Scientist: Which surface of the target does this nanobody cover?

Colleague: A helix, neighbouring strands and the N-terminal loop of a Nocardia protein containing a resolvase/invertase-type recombinase catalytic domain. All structures and binding outcomes here are computed, not measured.

Scientist: The target sequence is: MSAEPDKSKWPKAIGYVRSDLAGDRRTEIDAAIRRRAAGAGYRLMGIVADGPVPDLLPALRRADAVAVITHDLEHVGGSPKSVCGFAALLTVDPADMWCWGYQPDW

The starting nanobody is: EVQLVESGGGLVKPGGSLRLSCAASGFTFRLYAMAWFRQAPGKEREFVSKINWELRTEYADSVKGRFTISRDNAKNSLYLQMNSLRAEDTAVYYCARLEYDDGEDSPIWGQGTLVTVSS

The predicted pose of the binder on its target:
């Protein structure tokens, strides 16, 4: 049995996916989001499918989560700005991350 | 290829200090939470400390206030400063990259470095 870290105190995240962008890759993308969360040190509370990006804020609050994890920026409209006003954002491929409060200069 | 190489272990008297290092290669270090675990003879490997990409840290209760985890992303390196060492800290210390595969956590481990705390 491998030693697993106690995740009860890890910061929490939610995943976000647009079904239209995921297409037939939905299962692959969900799995990649789970791997990204664990590798970045988050406890993933769930993956939200579709809906407008601002609706992630109440979803984050319900989960007591501080980060959104998505496959790539296209899922959140092409810019980290759409999320970074209220949470950290992490992407799977290309892998990257932006802190809460990041203000990109277009 | 992912490689984690620990160093800095040795023999130290109770109350002493050691600093462990872990050199990482084969992956983009800054993207990952990193951890230290330890395994004493006859015991299961146990969690010591974790640091994520935002530098948020966690410690096992047994080491809080005595051990400090840190990272240097420019040097692809993870560190553990161990102060006020006790005999019960004697163990092989492992650097780990946190990982998730096929529904369960599966950290990638270094080879370990031995710390012996003895009079």

Numbering is sequential along each chain, not an antibody scheme. Binder L98 rests on target W10, while binder E99 grazes target A38. Does L98Y with E99D, in CDR3, improve recognition?

Colleague: Yes, predicted recognition improves greatly, and this becomes the reference, on which variants are built until one beats it. Both residues keep their partners. Tyrosine may suit the flat tryptophan ring, but neither substitution is isolated.

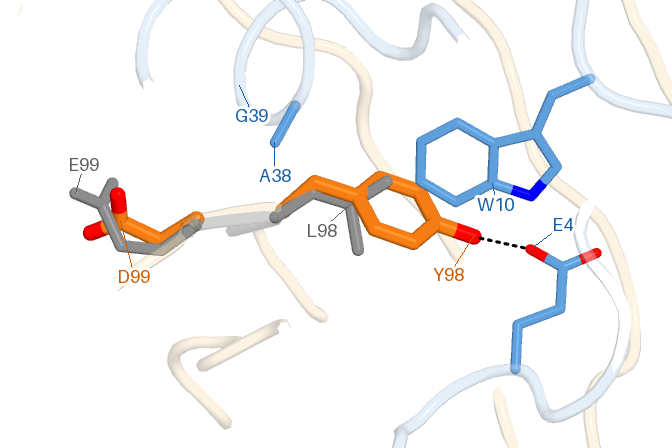
L98Y and E99D near target W10 and A38, with old side chains gray, new ones orange and target residues blue. These views use one predicted model apiece and draw its polar contacts as dashes; the text follows the consensus of the predictions, so the two can differ.

Scientist: Binder Y32 in CDR1 covers target G39, and R56 in CDR2 meets target P11. Is Y32M with R56N favourable?

Colleague: Strongly unfavourable in the prediction. No reliable pose emerges. Perhaps the backbone exposed at glycine needs a broad ring over it.

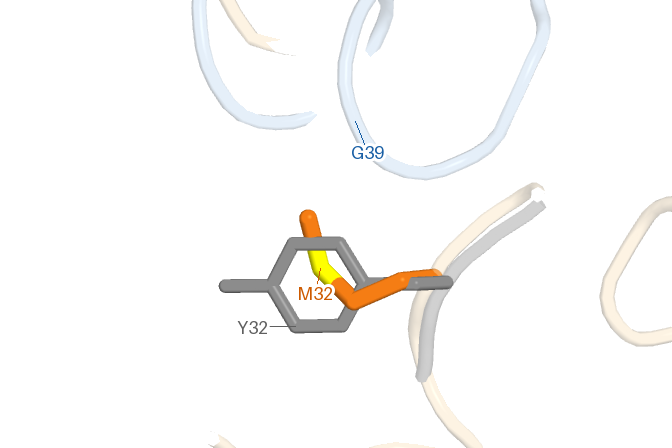
Y32M beside target G39.

Scientist: Binder E54 hydrogen-bonds to target Y42. Is E54L, with R56I at the target P11 contact, tighter or looser?

Colleague: Neither; predicted affinity roughly matches the reference, which stays. Leucine skims target Y42 and C99, isoleucine finds no lasting partner, and binder W53 leaves target W98. The lost contacts seem dispensable here.

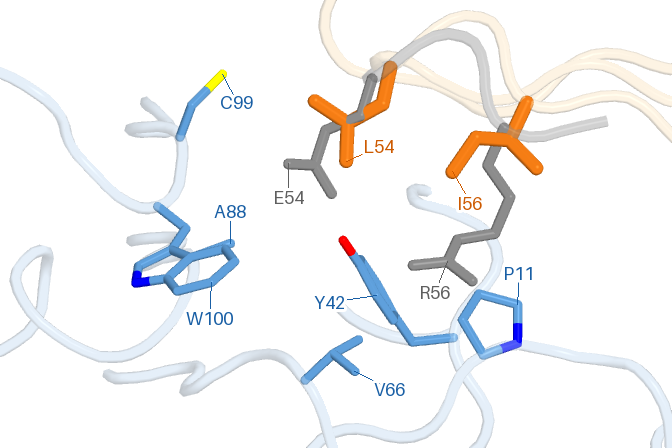
E54L and R56I near target P11, Y42 and C99.

Scientist: In CDR3, Y100 lies along target R34, R35 and A38, and D105 salt-bridges target K7. Would Y100R with D105W disrupt binding?

Colleague: Yes, modelled binding is severely disrupted, with no dependable pose. Adding positive charge and removing negative charge probably suits this basic patch poorly.

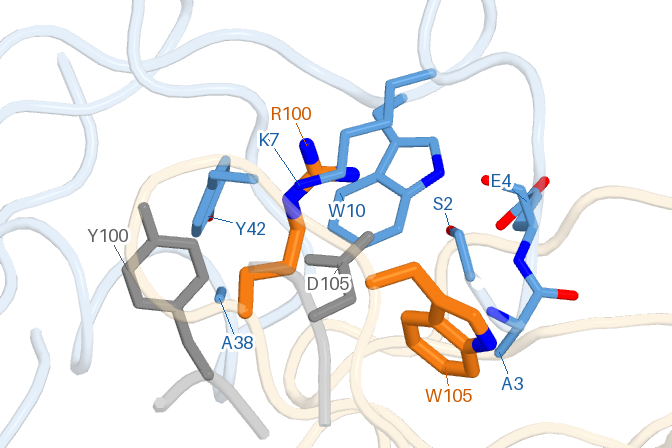
Y100R and D105W laid onto the reference pose, near target E4, K7 and A38.

Scientist: Binder E54 bonds to target Y42, and binder Y98 rests on target W10. Does E54I with Y98F improve recognition?

Colleague: No, predicted recognition worsens sharply, and the pose is uncertain. Leucine appears tolerated at 54, so the missing tyrosine hydroxyl is a suspect, though isoleucine's branching could also matter.

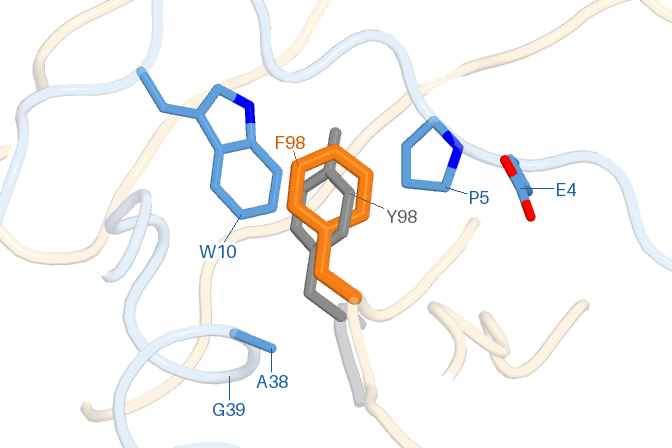
Y98F near target E4, P5 and W10.

Scientist: In CDR1, L31 touches target A95 and M97 and makes a backbone hydrogen bond to target R36. Is L31I favourable alongside R56I at target P11?

Colleague: Favourable, as computed, and this becomes the reference. Binder I31 keeps the bond and M97 contact, trading A95 for packing against R36. Binder I56 disengages, while binder R45 and D105 gain target M1 and P5, respectively. Isoleucine at 31 may fit the helix better.

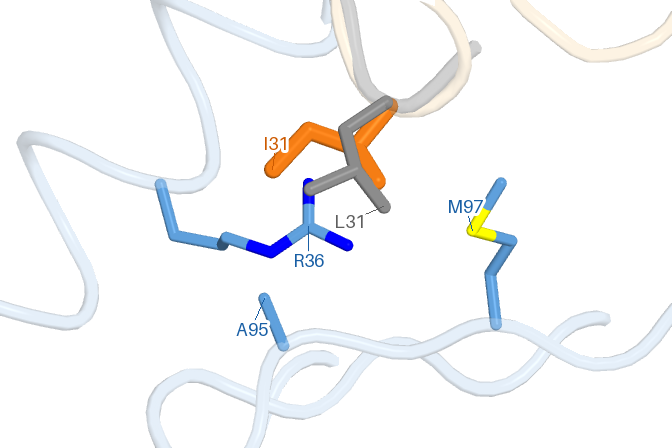
L31I among target R36, A95 and M97.

Scientist: Binder I31 now sits against target R36 and M97, and binder D99 brushes target R35 and A38. Is I31S with D99N tighter or looser?

Colleague: Looser, by prediction. Serine keeps only the backbone bond, and asparagine has no stable contact. Lost nonpolar packing is a plausible cause.

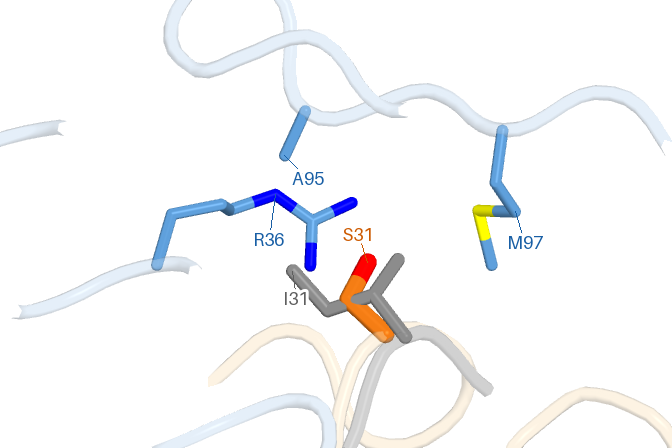
I31S near target R36, A95 and M97.

Scientist: Binder D99 skims the target helix, where binder Y100 covers R34, R35 and A38. Would D99W with Y100T disrupt binding?

Colleague: Yes, severe disruption is expected. No trustworthy pose remains. Threonine may be too short to span the helix, and tryptophan may crowd the loop.

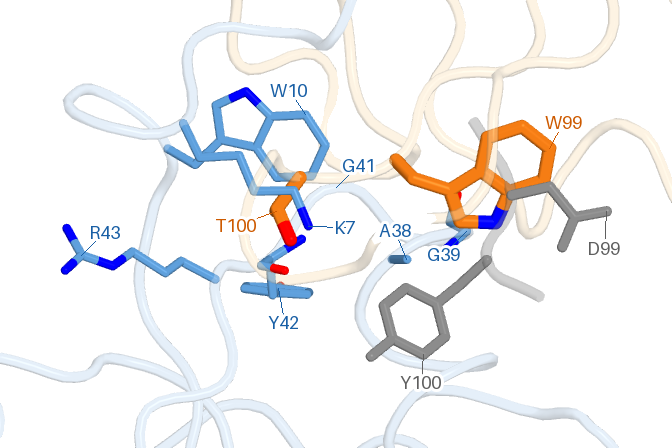
D99W and Y100T laid onto the reference pose, near target W10, A38 and G39.

Scientist: In CDR2, E58 leans on target K9, while binder Y98 touches target P5 and W10. Does E58D with Y98L improve recognition?

Colleague: No, modelled recognition is far worse. Contacts with target K9 and W10 survive, but binder residues 98 and 105 both lose target P5. The ring may help hold that loop.

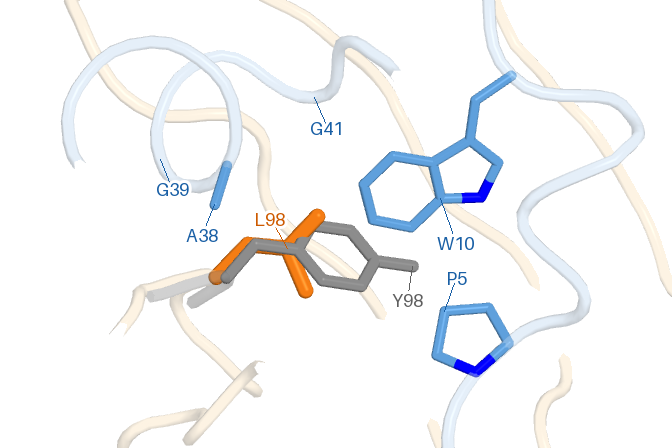
Y98L near target P5 and W10.

Scientist: Binder R30 salt-bridges target D96 and shares target M97 with binder I31. Is R30Y with I31M favourable?

Colleague: Highly unfavourable in the prediction. Both still touch M97, but the salt bridge and the backbone bond to target R36 vanish, as does binder R45's contact with target M1. New packing on target A95, P5 and K7 apparently cannot compensate.

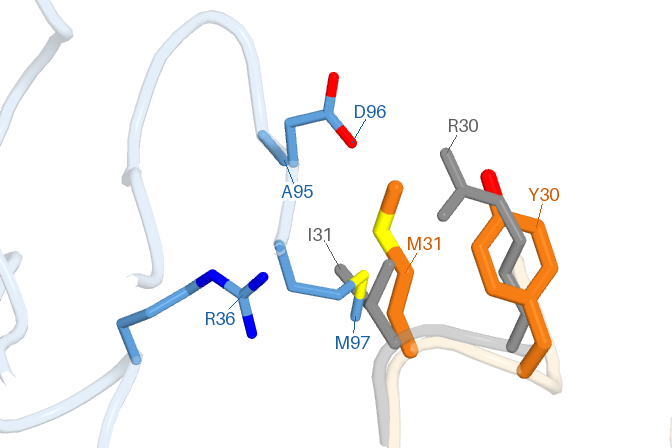
R30Y and I31M near target R36, D96 and M97.

Scientist: In CDR2, K50 lies against target W10, and E54 now only grazes target Y42 and C99. Is K50S with E54V tighter or looser?

Colleague: Much looser, as modelled. Serine loses W10, valine just reaches C99, and binder contacts with target A40, M1 and P5 drop away, although binder W53 gains packing on Y42. Lysine's long chain may help enclose the tryptophan.

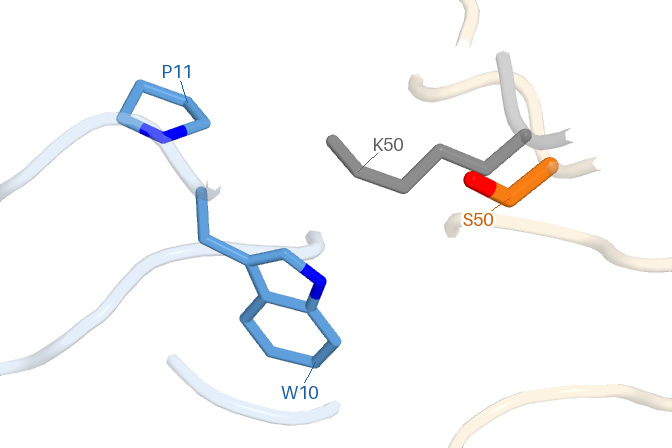
K50S near target W10 and P11.

Scientist: Binder I31 meets target R36 and M97, and binder E58 meets target K9. Would I31F with E58Y disrupt binding?

Colleague: Yes, predicted binding suffers badly. Phenylalanine keeps the backbone bond but packs along target A95, D96 and M97, while tyrosine hardly reaches K9. The binder gains contacts at target A3 and E4 and loses them at P5, suggesting a less suitable seating.

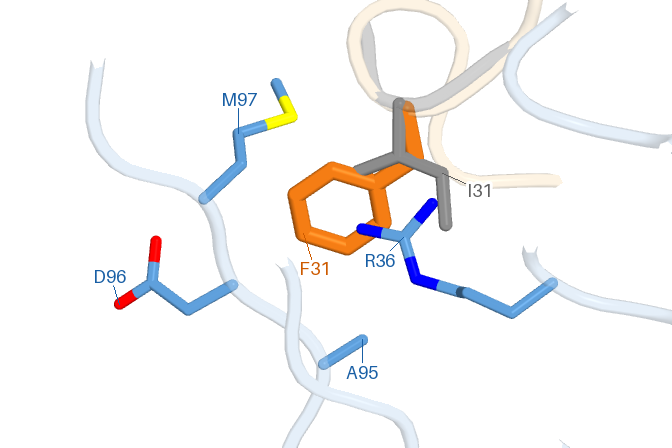
I31F near target R36, A95, D96 and M97.

Scientist: Binder E54 skims target Y42 and C99, and binder Y98 contacts target P5 and W10. Does E54A with Y98F improve recognition?

Colleague: No, computed recognition worsens. Alanine makes no lasting contact and phenylalanine keeps both partners, so the contacts offer little explanation.

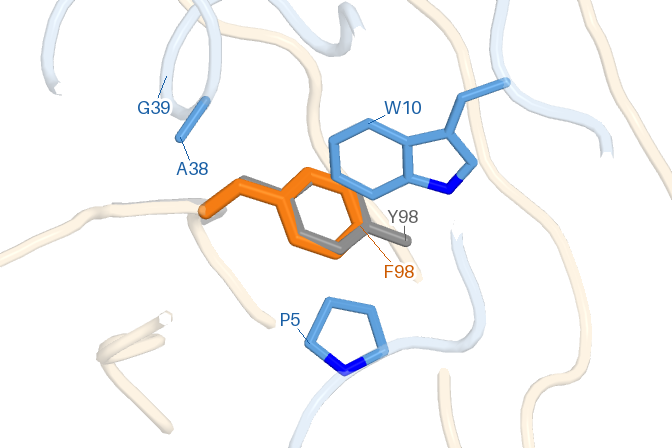
Y98F beside target P5 and W10.

Scientist: In CDR2, N52 brushes target A40, and I56 has no regular partner. Is N52D with I56R favourable?

Colleague: Favourable by prediction, making this the reference. The restored arginine regains target P11, and aspartate lightly touches P11 and A40. That packing may help, but variants lacking it also fare well, so the credit is unclear.

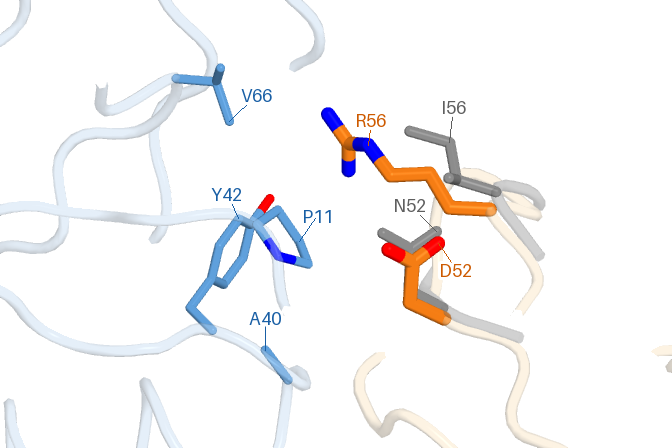
N52D and I56R near target P11 and A40.

Scientist: Binder D52 grazes target P11 and A40, and binder Y98 still meets target P5 and W10. Is D52V with Y98F tighter or looser?

Colleague: Far looser in the prediction, without a settled pose. Both substitutions remove polar groups, and either loss might be responsible.

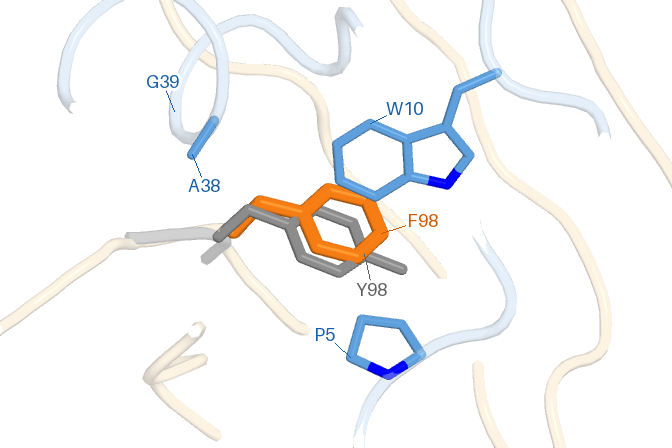
Y98F near target P5, W10, A38 and G39.

Scientist: Binder E54 skims target Y42, A88 and C99. Binder D105 pairs with target K7 and touches P5, close to the like-charged target E4. Would E54V with D105Y disrupt binding?

Colleague: Yes, a large loss is predicted. Valine only brushes C99. Tyrosine spreads over target P5, K7, W10 and A38 but forfeits the salt bridge, so charge may matter more than bulk here.

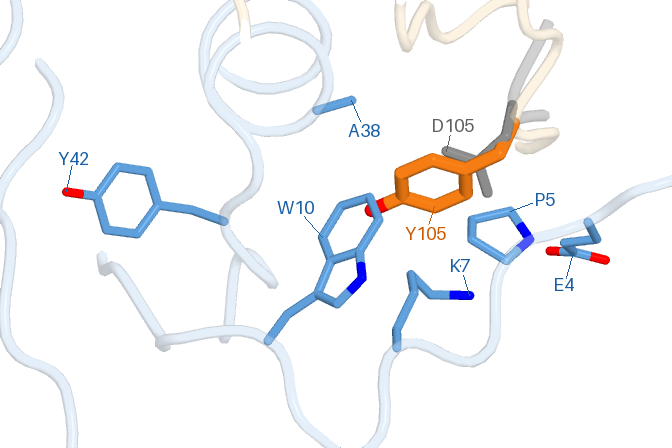
D105Y among target P5, K7, W10 and A38.

Scientist: Binder Y32 covers target G39. In CDR2, W53 hydrogen-bonds to target Y42 and nestles against target A88, M97 and C99. Does Y32H with W53L improve recognition?

Colleague: No, predicted recognition falls steeply, and no convincing pose forms. Leucine's side chain cannot make that bond, and both smaller residues probably cover less surface.

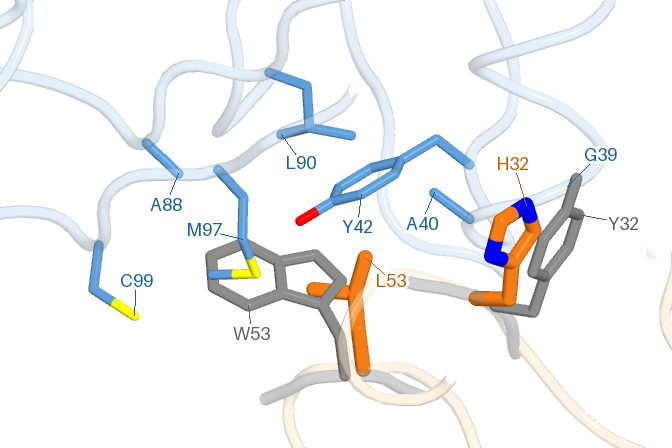
Y32H and W53L near target G39, Y42, A88 and M97.

Scientist: Binder D52 lightly meets target P11 and A40, and binder Y100 spans target R34, R35 and A38. Is D52F with Y100Q favourable?

Colleague: Very unfavourable, as computed. Phenylalanine reaches target P11 and G41, but glutamine keeps only A38. Binder Y98 gains a hydrogen bond to target E4, while binder K50 and E58 lose target W10 and K9. Reduced helix coverage and a displaced CDR2 could both contribute.

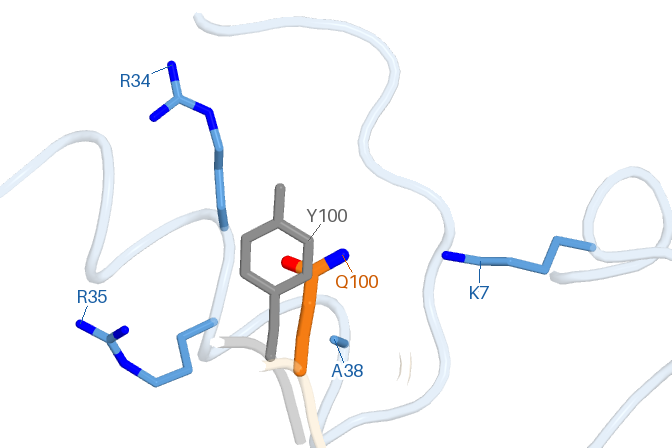
Y100Q near target R34, R35 and A38.

Scientist: Which design comes out best?

Colleague: The one carrying L31I, N52D, L98Y and E99D, with R56 restored. It has a confidently modelled interface and is predicted to bind far better than the start.

Its sequence is: EVQLVESGGGLVKPGGSLRLSCAASGFTFRIYAMAWFRQAPGKEREFVSKIDWELRTEYADSVKGRFTISRDNAKNSLYLQMNSLRAEDTAVYYCARYDYDDGEDSPIWGQGTLVTVSS

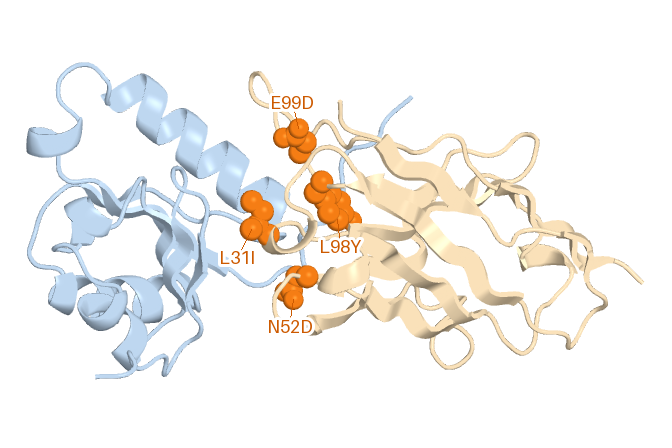
The final complex, with the target pale blue, the binder pale orange and side chains differing from the start as orange spheres.

Scientist: What does this target want from a binder?

Colleague: The predictions favour aromatic binder residues: Y98 against target P5 and W10, Y100 and Y32 along the helix, and W53 on the strands. They also favour binder I31 between target R36 and M97, binder K50 on target W10, and binder R30 and D105 opposite target D96 and K7. Binder positions 54 and 56 appear to allow some variation.

Variants that shrink those rings, remove the hydroxyl at 98, put serine, methionine or phenylalanine at 31, or trade a salt bridge for bulk all fare worse in prediction. Because the substitutions come in pairs, each single-position preference remains an inference.